# Reshaping an antibody against a Methanosarcinaceae metal-binding protein

The target is a metal-binding protein from the Methanosarcinaceae, or possibly one domain of it. The antibody's site spans two helical stretches and the loops that follow them, a surface rich in acidic side chains with a few hydrophobic ones among them.

Target sequence: MHKDELIQLHTLMAQIKRYLEDQGVEHDFEDYNSLSISPVHIHRSKAEHKHAIFILGNHLASIISEDEISSVSRTSIRMQEFAERSGNGVSHSN

Starting antibody Fv: VH: EVQLLESGGGLVQPGGSLRLSCAASGFTISDFRLSWVRQAPGKGLELVSDISSEKYGSATYYSDSVKDRFTISRDDSKNTLYLQMNSLRAEDTAVYYCTVRLLLRGFYWGQGTLVTVSS VL: DIQLTQSPSSLSASVGDRVTITCRASQSLSGKSAKRLHWYQQKPGKAPKLLIYRASVLKSGVPSRFSGSGSGTDFTLTISSLQPEDFATYYCQHNEGSILTFGGGTKVEIK

Folding the sequences together gives this model.
Amino acid sequence: MHKDELIQLHTLMAQIKRYLEDQGVEHDFEDYNSLSISPVHIHRSKAEHKHAIFILGNHLASIISEDEISSVSRTSIRMQEFAERSGNGVSHSN
Amino acid sequence: EVQLLESGGGLVQPGGSLRLSCAASGFTISDFRLSWVRQAPGKGLELVSDISSEKYGSATYYSDSVKDRFTISRDDSKNTLYLQMNSLRAEDTAVYYCTVRLLLRGFYWGQGTLVTVSS
Amino acid sequence: DIQLTQSPSSLSASVGDRVTITCRASQSLSGKSAKRLHWYQQKPGKAPKLLIYRASVLKSGVPSRFSGSGSGTDFTLTISSLQPEDFATYYCQHNEGSILTFGGGTKVEIK
Repeated sequence: MHKDELIQLHTLMAQIKRYLEDQGVEHDFEDYNSLSISPVHIHRSKAEHKHAIFILGNHLASIISEDEISSVSRTSIRMQEFAERSGNGVSHSN
Repeated sequence: EVQLLESGGGLVQPGGSLRLSCAASGFTISDFRLSWVRQAPGKGLELVSDISSEKYGSATYYSDSVKDRFTISRDDSKNTLYLQMNSLRAEDTAVYYCTVRLLLRGFYWGQGTLVTVSS
Repeated sequence: DIQLTQSPSSLSASVGDRVTITCRASQSLSGKSAKRLHWYQQKPGKAPKLLIYRASVLKSGVPSRFSGSGSGTDFTLTISSLQPEDFATYYCQHNEGSILTFGGGTKVEIK
């Protein structure tokens, strides 16, 4: 994926985060906020933007699983597994 | 079908103890913040206690009226929320409801279980 | 430390009437916090039934005659044309972190 496309995706996900916060969702985005990167930081590396996208994706999937009874939990588990493979993290079984 | 089913209510004397259970079916409780809310006869609704998911440390909160007497706990492997009530008083007489917080869609409620502290 | 004051505490109305119930917060709620306000209907011997969440979003299956609005300190539940099944007690509720706060209730009775 081109860097320009990653930055567009990062922008979309940051907009979804802002929308959910504006709807009153109480969720801790510290993992993302501590990266100190936003879509406007176009000179930050492709890898840094990609990592931020996966962290945001995991948080957005988690919000869905904390709002939807039953069917959404499967999506959150899959996103978490994907994020762990991308970030060199230890697998977290569930 | 999604359900929350409270049980363990009944008649108890002042100073006694009861343990309430809230069994969830049709979904797993592990991702959710859970609460106990009570309603005394003819009165309004009042938060009793709240517990976060394991992901957020299973942190507990108690209203001042029940602090040090009641203990909230969850067993995600049994899909069940508990309320241990000790040193019961007449003013604890109420219907006790289990609730699940949904981050965007409000709260889901059980049917309630009656606790009567008398005689 | 938010308190919710409902008014009126009770009212009498006829089938077909427009009914408005108010819920006032003890301090102004931010735009995000104002979205954590919900409305319930409760009939005797039954659990509260969610009608409206996030101040104005109608829960699926609830009749369209129910609506909610408000921001800051003042929130309203409106029933546009009262029906026989709407005679019940109505509660507003707010949540912030671990704190759940309920209004005192508004009993809607047949005139």

Nothing here is measured; every structure and outcome is computed. Antibody residues carry HC (heavy chain) or LC (light chain) and are numbered sequentially along each chain, while unprefixed residues belong to the target. Each variant is built on and compared with the template, the best design so far, and its changes are kept only if it improves on that template.

## HC R101→Y and LC G97→N

HC R101 in CDR-H3 forms a salt bridge with E26, and the backbone of LC G97 in CDR-L3 hydrogen-bonds to the same glutamate. The variant shows far poorer predicted binding, and no reliable pose emerges. Tyrosine removes the positive charge, and asparagine may strain a loop that needs glycine's flexibility. Either could be responsible.

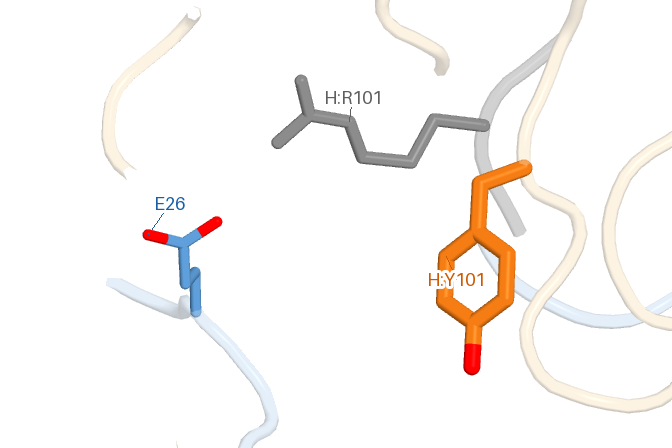
HC R101→Y near E26, with the variant laid onto the earlier pose; in close-ups the old side chain is gray, the new one orange and the target blue. Throughout, dashed lines are the polar contacts of just the one model drawn; the text goes by what most predictions agree on, which may be fewer bonds.

## HC L102→F and HC L104→M

In CDR-H3, HC L102 rests against D67 and I69. HC L104 touches L20, V25 and D67, and its backbone hydrogen-bonds to D67. The prediction places this pair far below the template, without a dependable binding position. Both replacements are hydrophobic, so shape may be the difficulty.

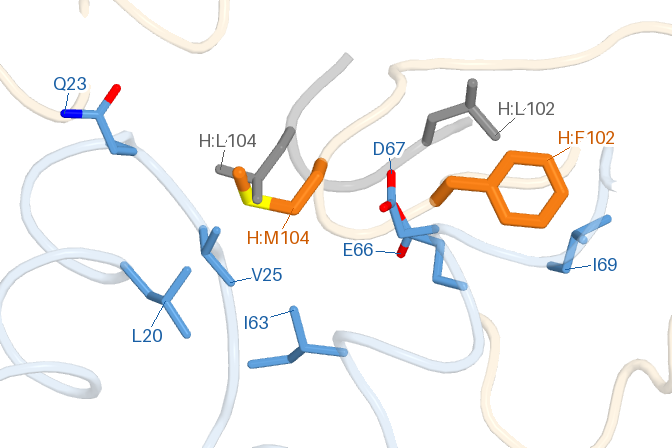
HC L102→F and HC L104→M among L20, V25, D67 and I69.

## HC F32→S and HC R101→K

HC F32 in CDR-H1 lies against E66 and I69, while HC R101 pairs with E26. The computed consequence is greatly weakened binding, with no trustworthy pose. Serine gives up the ring's packing surface, and lysine keeps the charge but has less reach than arginine. Their effects cannot be separated.

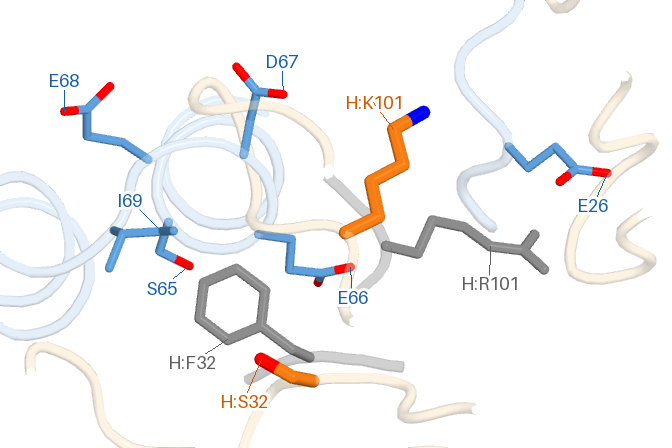
HC F32→S and HC R101→K near E26, E66 and I69, with the variant laid onto the earlier pose.

## LC R54→K and LC N95→S

LC R54 in CDR-L2 leans on Q23 and hydrogen-bonds to it, while LC N95 in CDR-L3 only grazes E26. According to the prediction, these changes make the antibody much worse at holding the target. Its placement becomes uncertain, so contacts cannot explain why such conservative changes cost so much.

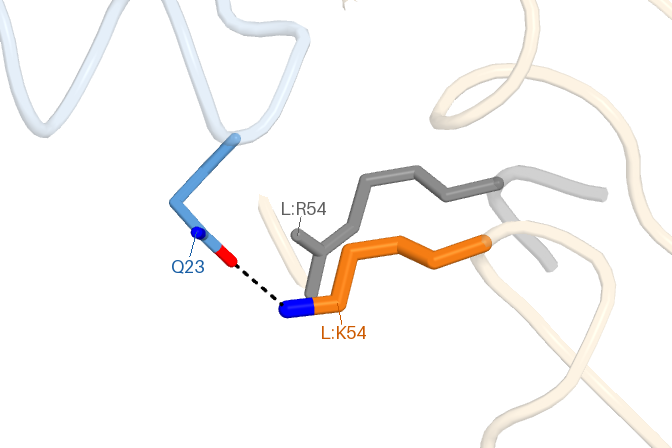
LC R54→K beside Q23.

## HC F32→L

Leucine replaces the ring that touches E66 and I69. With it in place, the antibody is expected to bind about as well as before, and the template stays. HC L32 keeps E66 but loses I69, while neighboring HC D31 gains a hydrogen bond to S65. An aromatic ring appears dispensable here when a sizeable hydrophobic side chain remains.

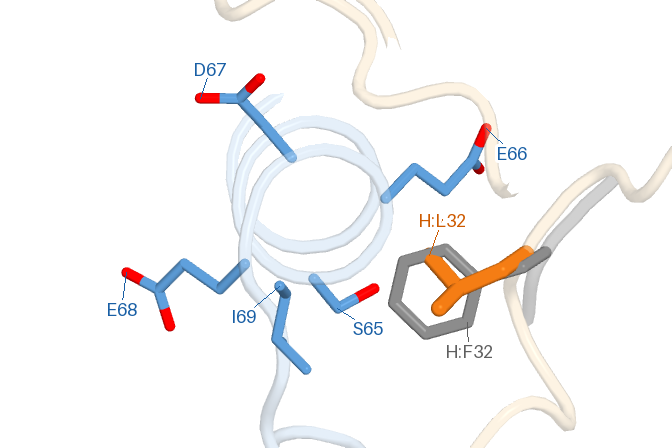
HC F32→L near S65, E66 and I69.

## HC F32→H and LC K32→R

HC F32 covers E66 and I69, and LC K32 in CDR-L1 touches E21. This variant shows much poorer predicted binding and cannot be placed with confidence. Histidine brings polarity to a packing position and arginine enlarges a basic side chain, but this pair alone cannot tell us which matters.

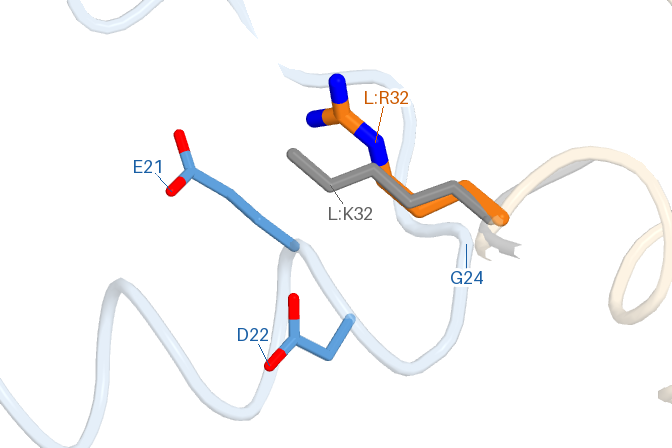
LC K32→R near E21 and D22, with the variant laid onto the earlier pose.

## HC L102→R

HC L102 sits against D67 and I69. The calculation puts the arginine variant roughly level with the template, so it is set aside. HC R102 touches the same residues, and HC F32 now also reaches D67. Arginine's hydrocarbon stem probably stands in for leucine, while its charge finds no salt bridge.

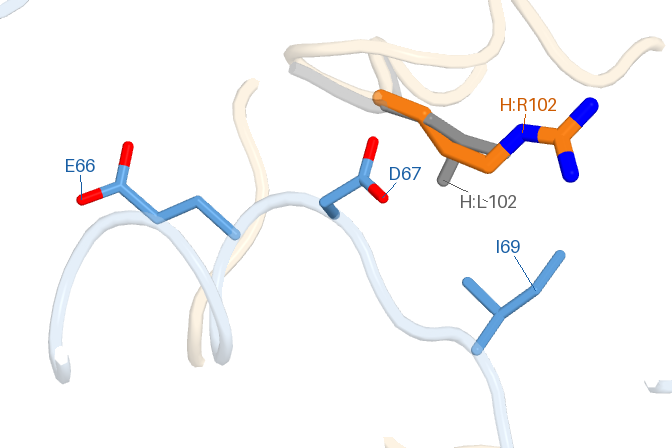
HC L102→R near D67 and I69, with the old antibody laid onto the new pose.

## LC K32→R

LC K32, which touches E21 without a salt bridge, now changes on its own. The predicted consequence is strengthened binding, and this variant becomes the template. LC R32 lies along E21 and D22 and forms salt bridges with both. Its broad guanidinium group probably spans adjacent carboxylates better than lysine's amine can. The earlier paired loss therefore points toward HC F32→H, or toward that combination.

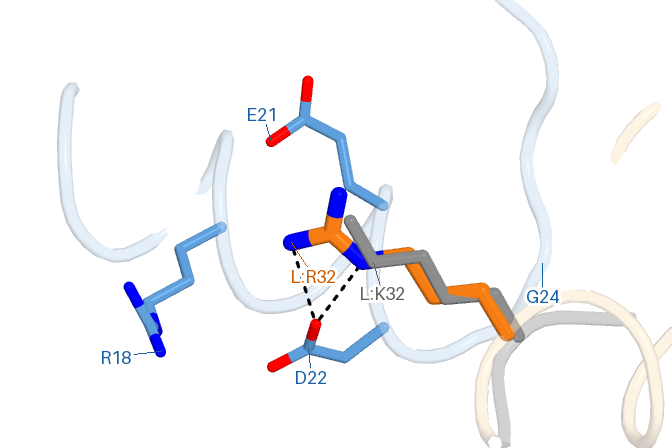
LC K32→R near R18, E21 and D22.

## HC Y56→K

HC Y56 in CDR-H2 hydrogen-bonds to H27 and E66. According to the prediction, lysine leaves the antibody about as good at holding the target, and the change is not kept. HC K56 forms a salt bridge with E66, which seems only to repay the lost hydrogen bonds.

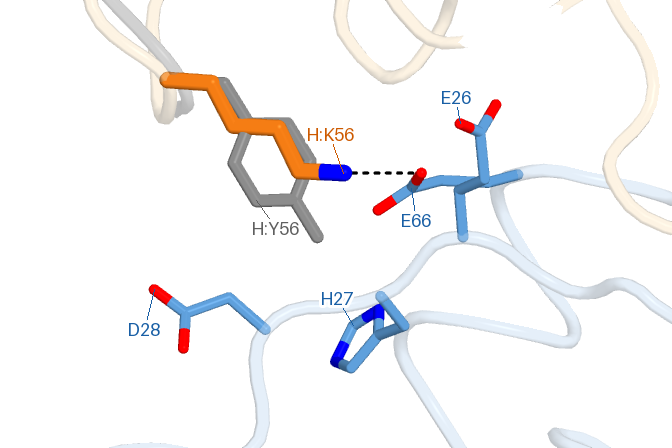
HC Y56→K near H27 and E66.

## HC F27→M and HC F32→N

In this template's CDR-H1, HC F27 touches I69 and HC F32 touches E66. With both changed, the antibody is expected to bind less well. HC M27 makes no lasting contact, and HC V2 and HC L102 also leave I69. HC N32 hydrogen-bonds to the E66 backbone and LC N95 to E26, but HC Y56 loses its bond to E66. The new polar contacts apparently cannot make up for uncovering I69.

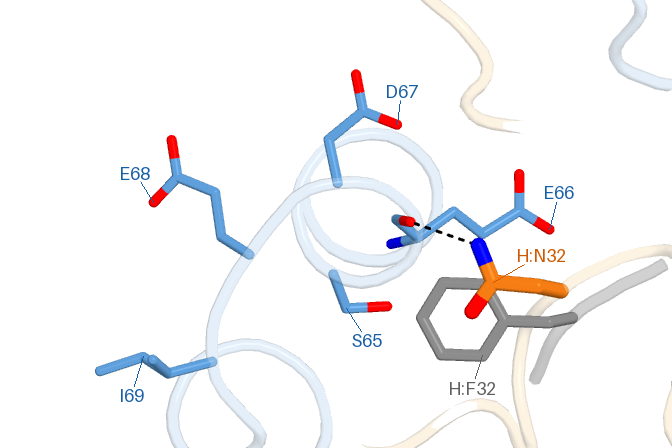
HC F32→N near E66 and I69.

## HC L102→P and HC L103→F

HC L102 meets D67 and I69. HC L103 nestles against V25, I63 and E66, while its backbone hydrogen-bonds to the E66 backbone and to D67. The variant shows far poorer modelled binding.

HC P102 loses steady contact, and HC F103 touches H27, I63 and E66 without those backbone bonds. CDR-H2 also trades its hydrogen bonds to S62, H27 and E66 for other contacts. Proline's rigidity, phenylalanine's bulk or both probably push CDR-H3 out of register.

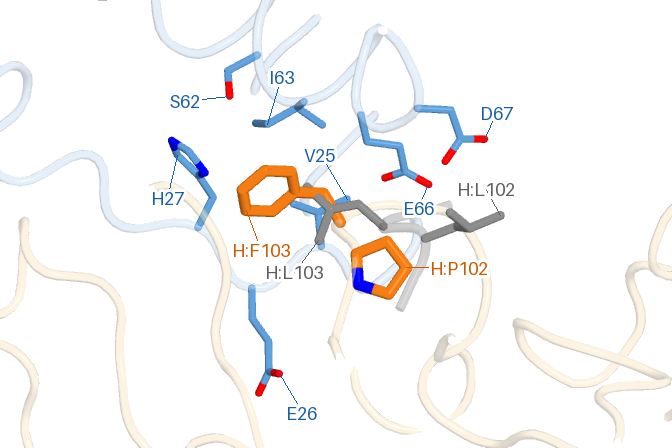
HC L102→P and HC L103→F near H27, I63, E66 and D67.

## HC L102→R and HC L103→A

The same leucines change again: HC L102 against D67 and I69, and HC L103 against V25, I63 and E66. The prediction places this variant above the template, and both changes carry forward.

HC R102 touches D67 and hydrogen-bonds to its backbone. HC A103 gives up V25 and I63, but keeps the backbone bond to E66 and sits against E66 and D67. HC Y56 loses its bond to E66, and HC R105 some packing on D67. Arginine alone was neutral in an earlier template, so alanine may let the loop settle where arginine becomes useful, though alanine is never tested alone.

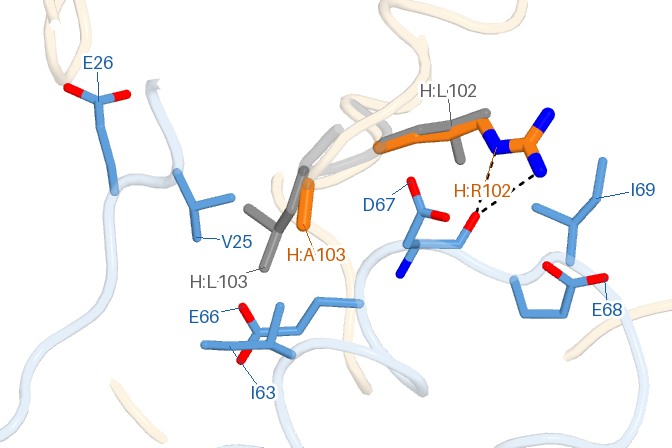
HC L102→R and HC L103→A near V25, I63, E66 and D67.

## HC R105→Y

HC R105 in CDR-H3 forms salt bridges with D67 and E68, and its backbone hydrogen-bonds to D67. The computed consequence of tyrosine is weakened binding. HC Y105 merely rests on D67, and HC A103 shifts from D67 toward V25. This acidic patch evidently prefers a positive partner to a neutral ring.

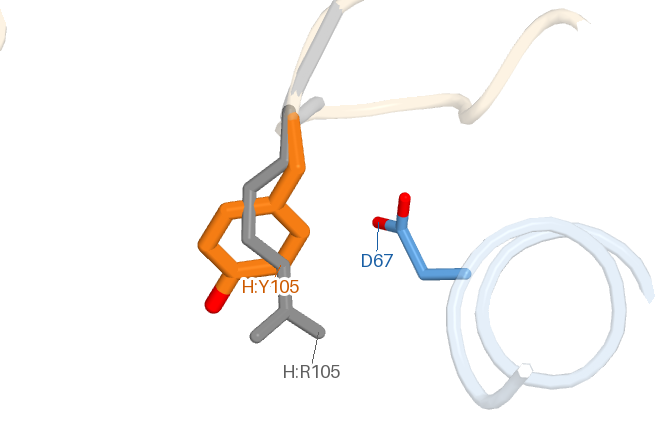
HC R105→Y beside D67, with the old antibody laid onto the new pose.

## LC R36→Q and LC N95→S

LC R36 in CDR-L1 hydrogen-bonds to the G24 backbone and lies over G24 and E26, while LC N95 just brushes E26. According to the prediction, the pair makes the antibody far worse at holding the target.

LC Q36 keeps the hydrogen bond but loses the packing, and LC S95 remains marginal. A new bond from LC R32 to the E21 backbone and relief of the close like charges of LC E96 and E26 do not compensate. Losing arginine near E26 is a plausible cause, but LC N95→S has now appeared in two damaging pairs and may contribute.

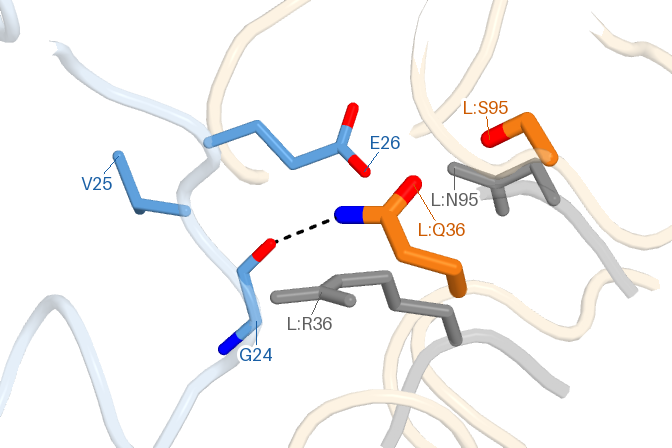
LC R36→Q and LC N95→S near G24, V25 and E26.

## HC L104→Y and LC K35→G

HC L104 fits against L20, V25 and D67, and LC K35 in CDR-L1 touches Q23. With these changes, the antibody is expected to bind far more weakly, and no convincing pose is found. Tyrosine may crowd the leucine's niche, while glycine removes a contact and may loosen its loop.

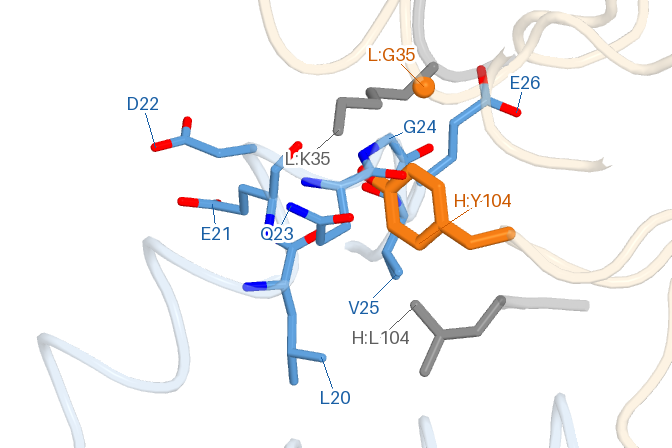
HC L104→Y and LC K35→G near L20, Q23 and V25, with the variant laid onto the earlier pose.

## HC L104→F and LC R54→E

HC L104 occupies that same niche, and LC R54 hydrogen-bonds to Q23. The variant shows much poorer predicted binding, again without a reliable pose. Phenylalanine may fit badly, and glutamate brings negative charge toward an acidic surface. Every replacement at either position accompanies a large loss, but always alongside another change.

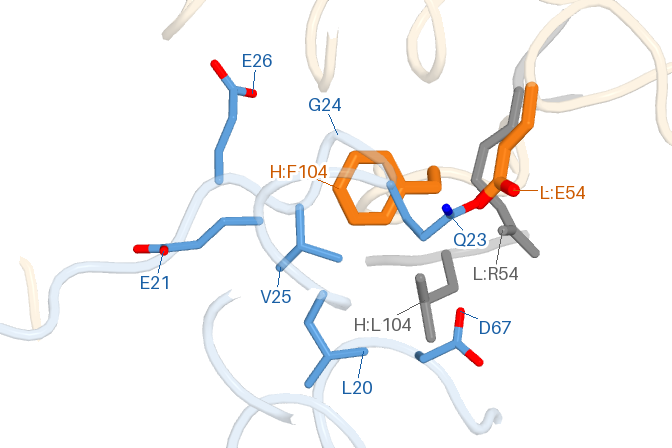
HC L104→F and LC R54→E near L20, Q23 and V25, with the variant laid onto the earlier pose.

## HC Y56→K and LC N95→H

HC Y56 now hydrogen-bonds to H27 and touches D28, while LC N95 hardly reaches E26. The calculation places this pair above the template, and both changes are kept.

HC K56 forms a salt bridge with E66 and LC H95 hydrogen-bonds to E26, although HC L104 loses some packing on D67. Lysine was neutral earlier, when tyrosine still bonded to E66. The gain could come from recovering that partner, from histidine's new bond, or from both.

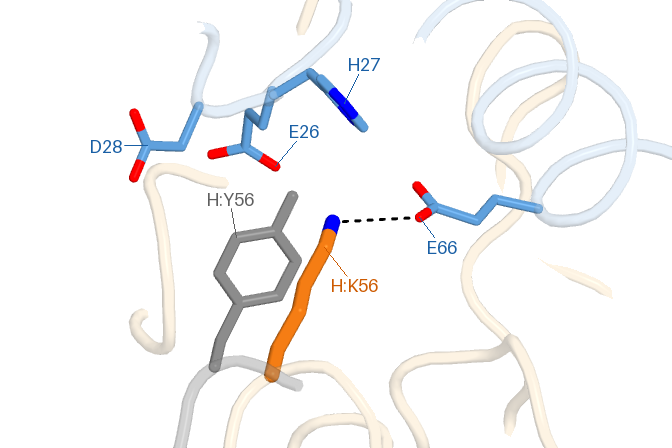
HC Y56→K near H27, D28 and E66.

## HC F27→L and HC D31→N

HC F27 rests on I69, and HC D31 touches and hydrogen-bonds to S65. The predicted consequence is weakened binding, so the template stands. HC L27 moves to E68, and HC N31 only skims S65 and E66. HC V2 and HC F32 also leave I69, despite new contacts around E68. Losing the cover on I69, the bond to S65 or both probably explains the decline.

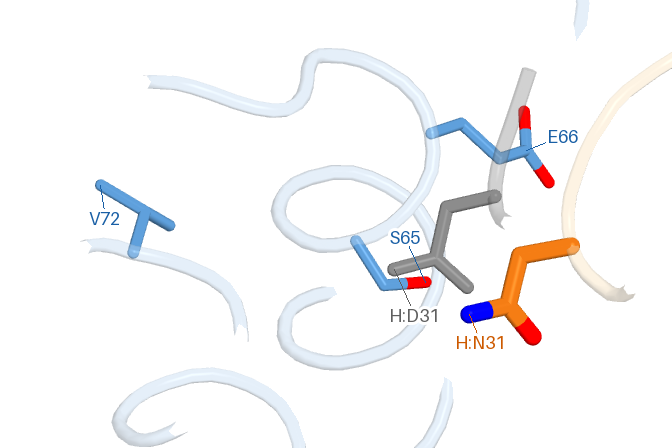
HC D31→N near S65 and E66.

## The resulting design

The best design carries LC K32→R, LC N95→H, HC Y56→K, HC L102→R and HC L103→A. It is predicted to bind far better than the starting antibody, with a confidently modelled interface.

Final antibody Fv: VH: EVQLLESGGGLVQPGGSLRLSCAASGFTISDFRLSWVRQAPGKGLELVSDISSEKKGSATYYSDSVKDRFTISRDDSKNTLYLQMNSLRAEDTAVYYCTVRRALRGFYWGQGTLVTVSS VL: DIQLTQSPSSLSASVGDRVTITCRASQSLSGRSAKRLHWYQQKPGKAPKLLIYRASVLKSGVPSRFSGSGSGTDFTLTISSLQPEDFATYYCQHHEGSILTFGGGTKVEIK

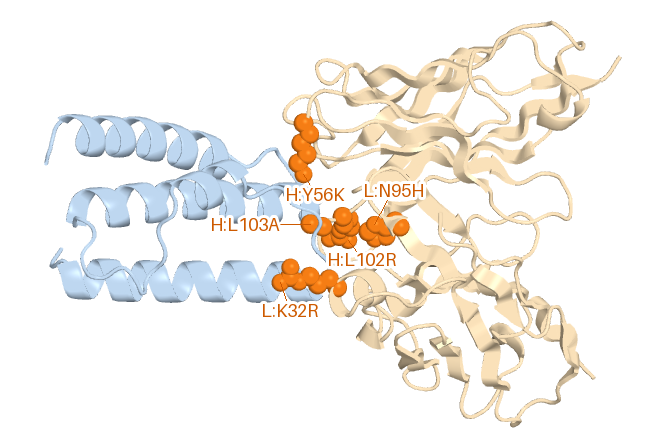
The final complex, with the target pale blue, the antibody pale orange and side chains that differ from the start as orange spheres.

## What this target wants

The predictions favor basic side chains that reach specific carboxylates: LC R32 at E21 and D22, HC R101 at E26, HC K56 at E66 and HC R105 at D67. Added charge without a partner brings no clear gain. They also favor hydrogen-bonding side chains along Q23 to E26, namely LC R54, LC R36 and LC H95.

CDR-H3 appears to anchor the interface through backbone bonds to E66 and D67. The preferred arrangement pairs HC R102 with a small HC A103, and keeps HC L104 against L20 and V25. I69 is best kept under hydrophobic cover from HC V2, HC F27 and HC F32, although leucine is tolerated at the last of these.

The predictions disfavor removing the charge of HC R105. With less certainty, because the changes come in pairs, they also disfavor proline or aromatic rings at HC positions 102 to 104, polar residues at HC position 32, and replacing HC R101, LC R36 or LC R54.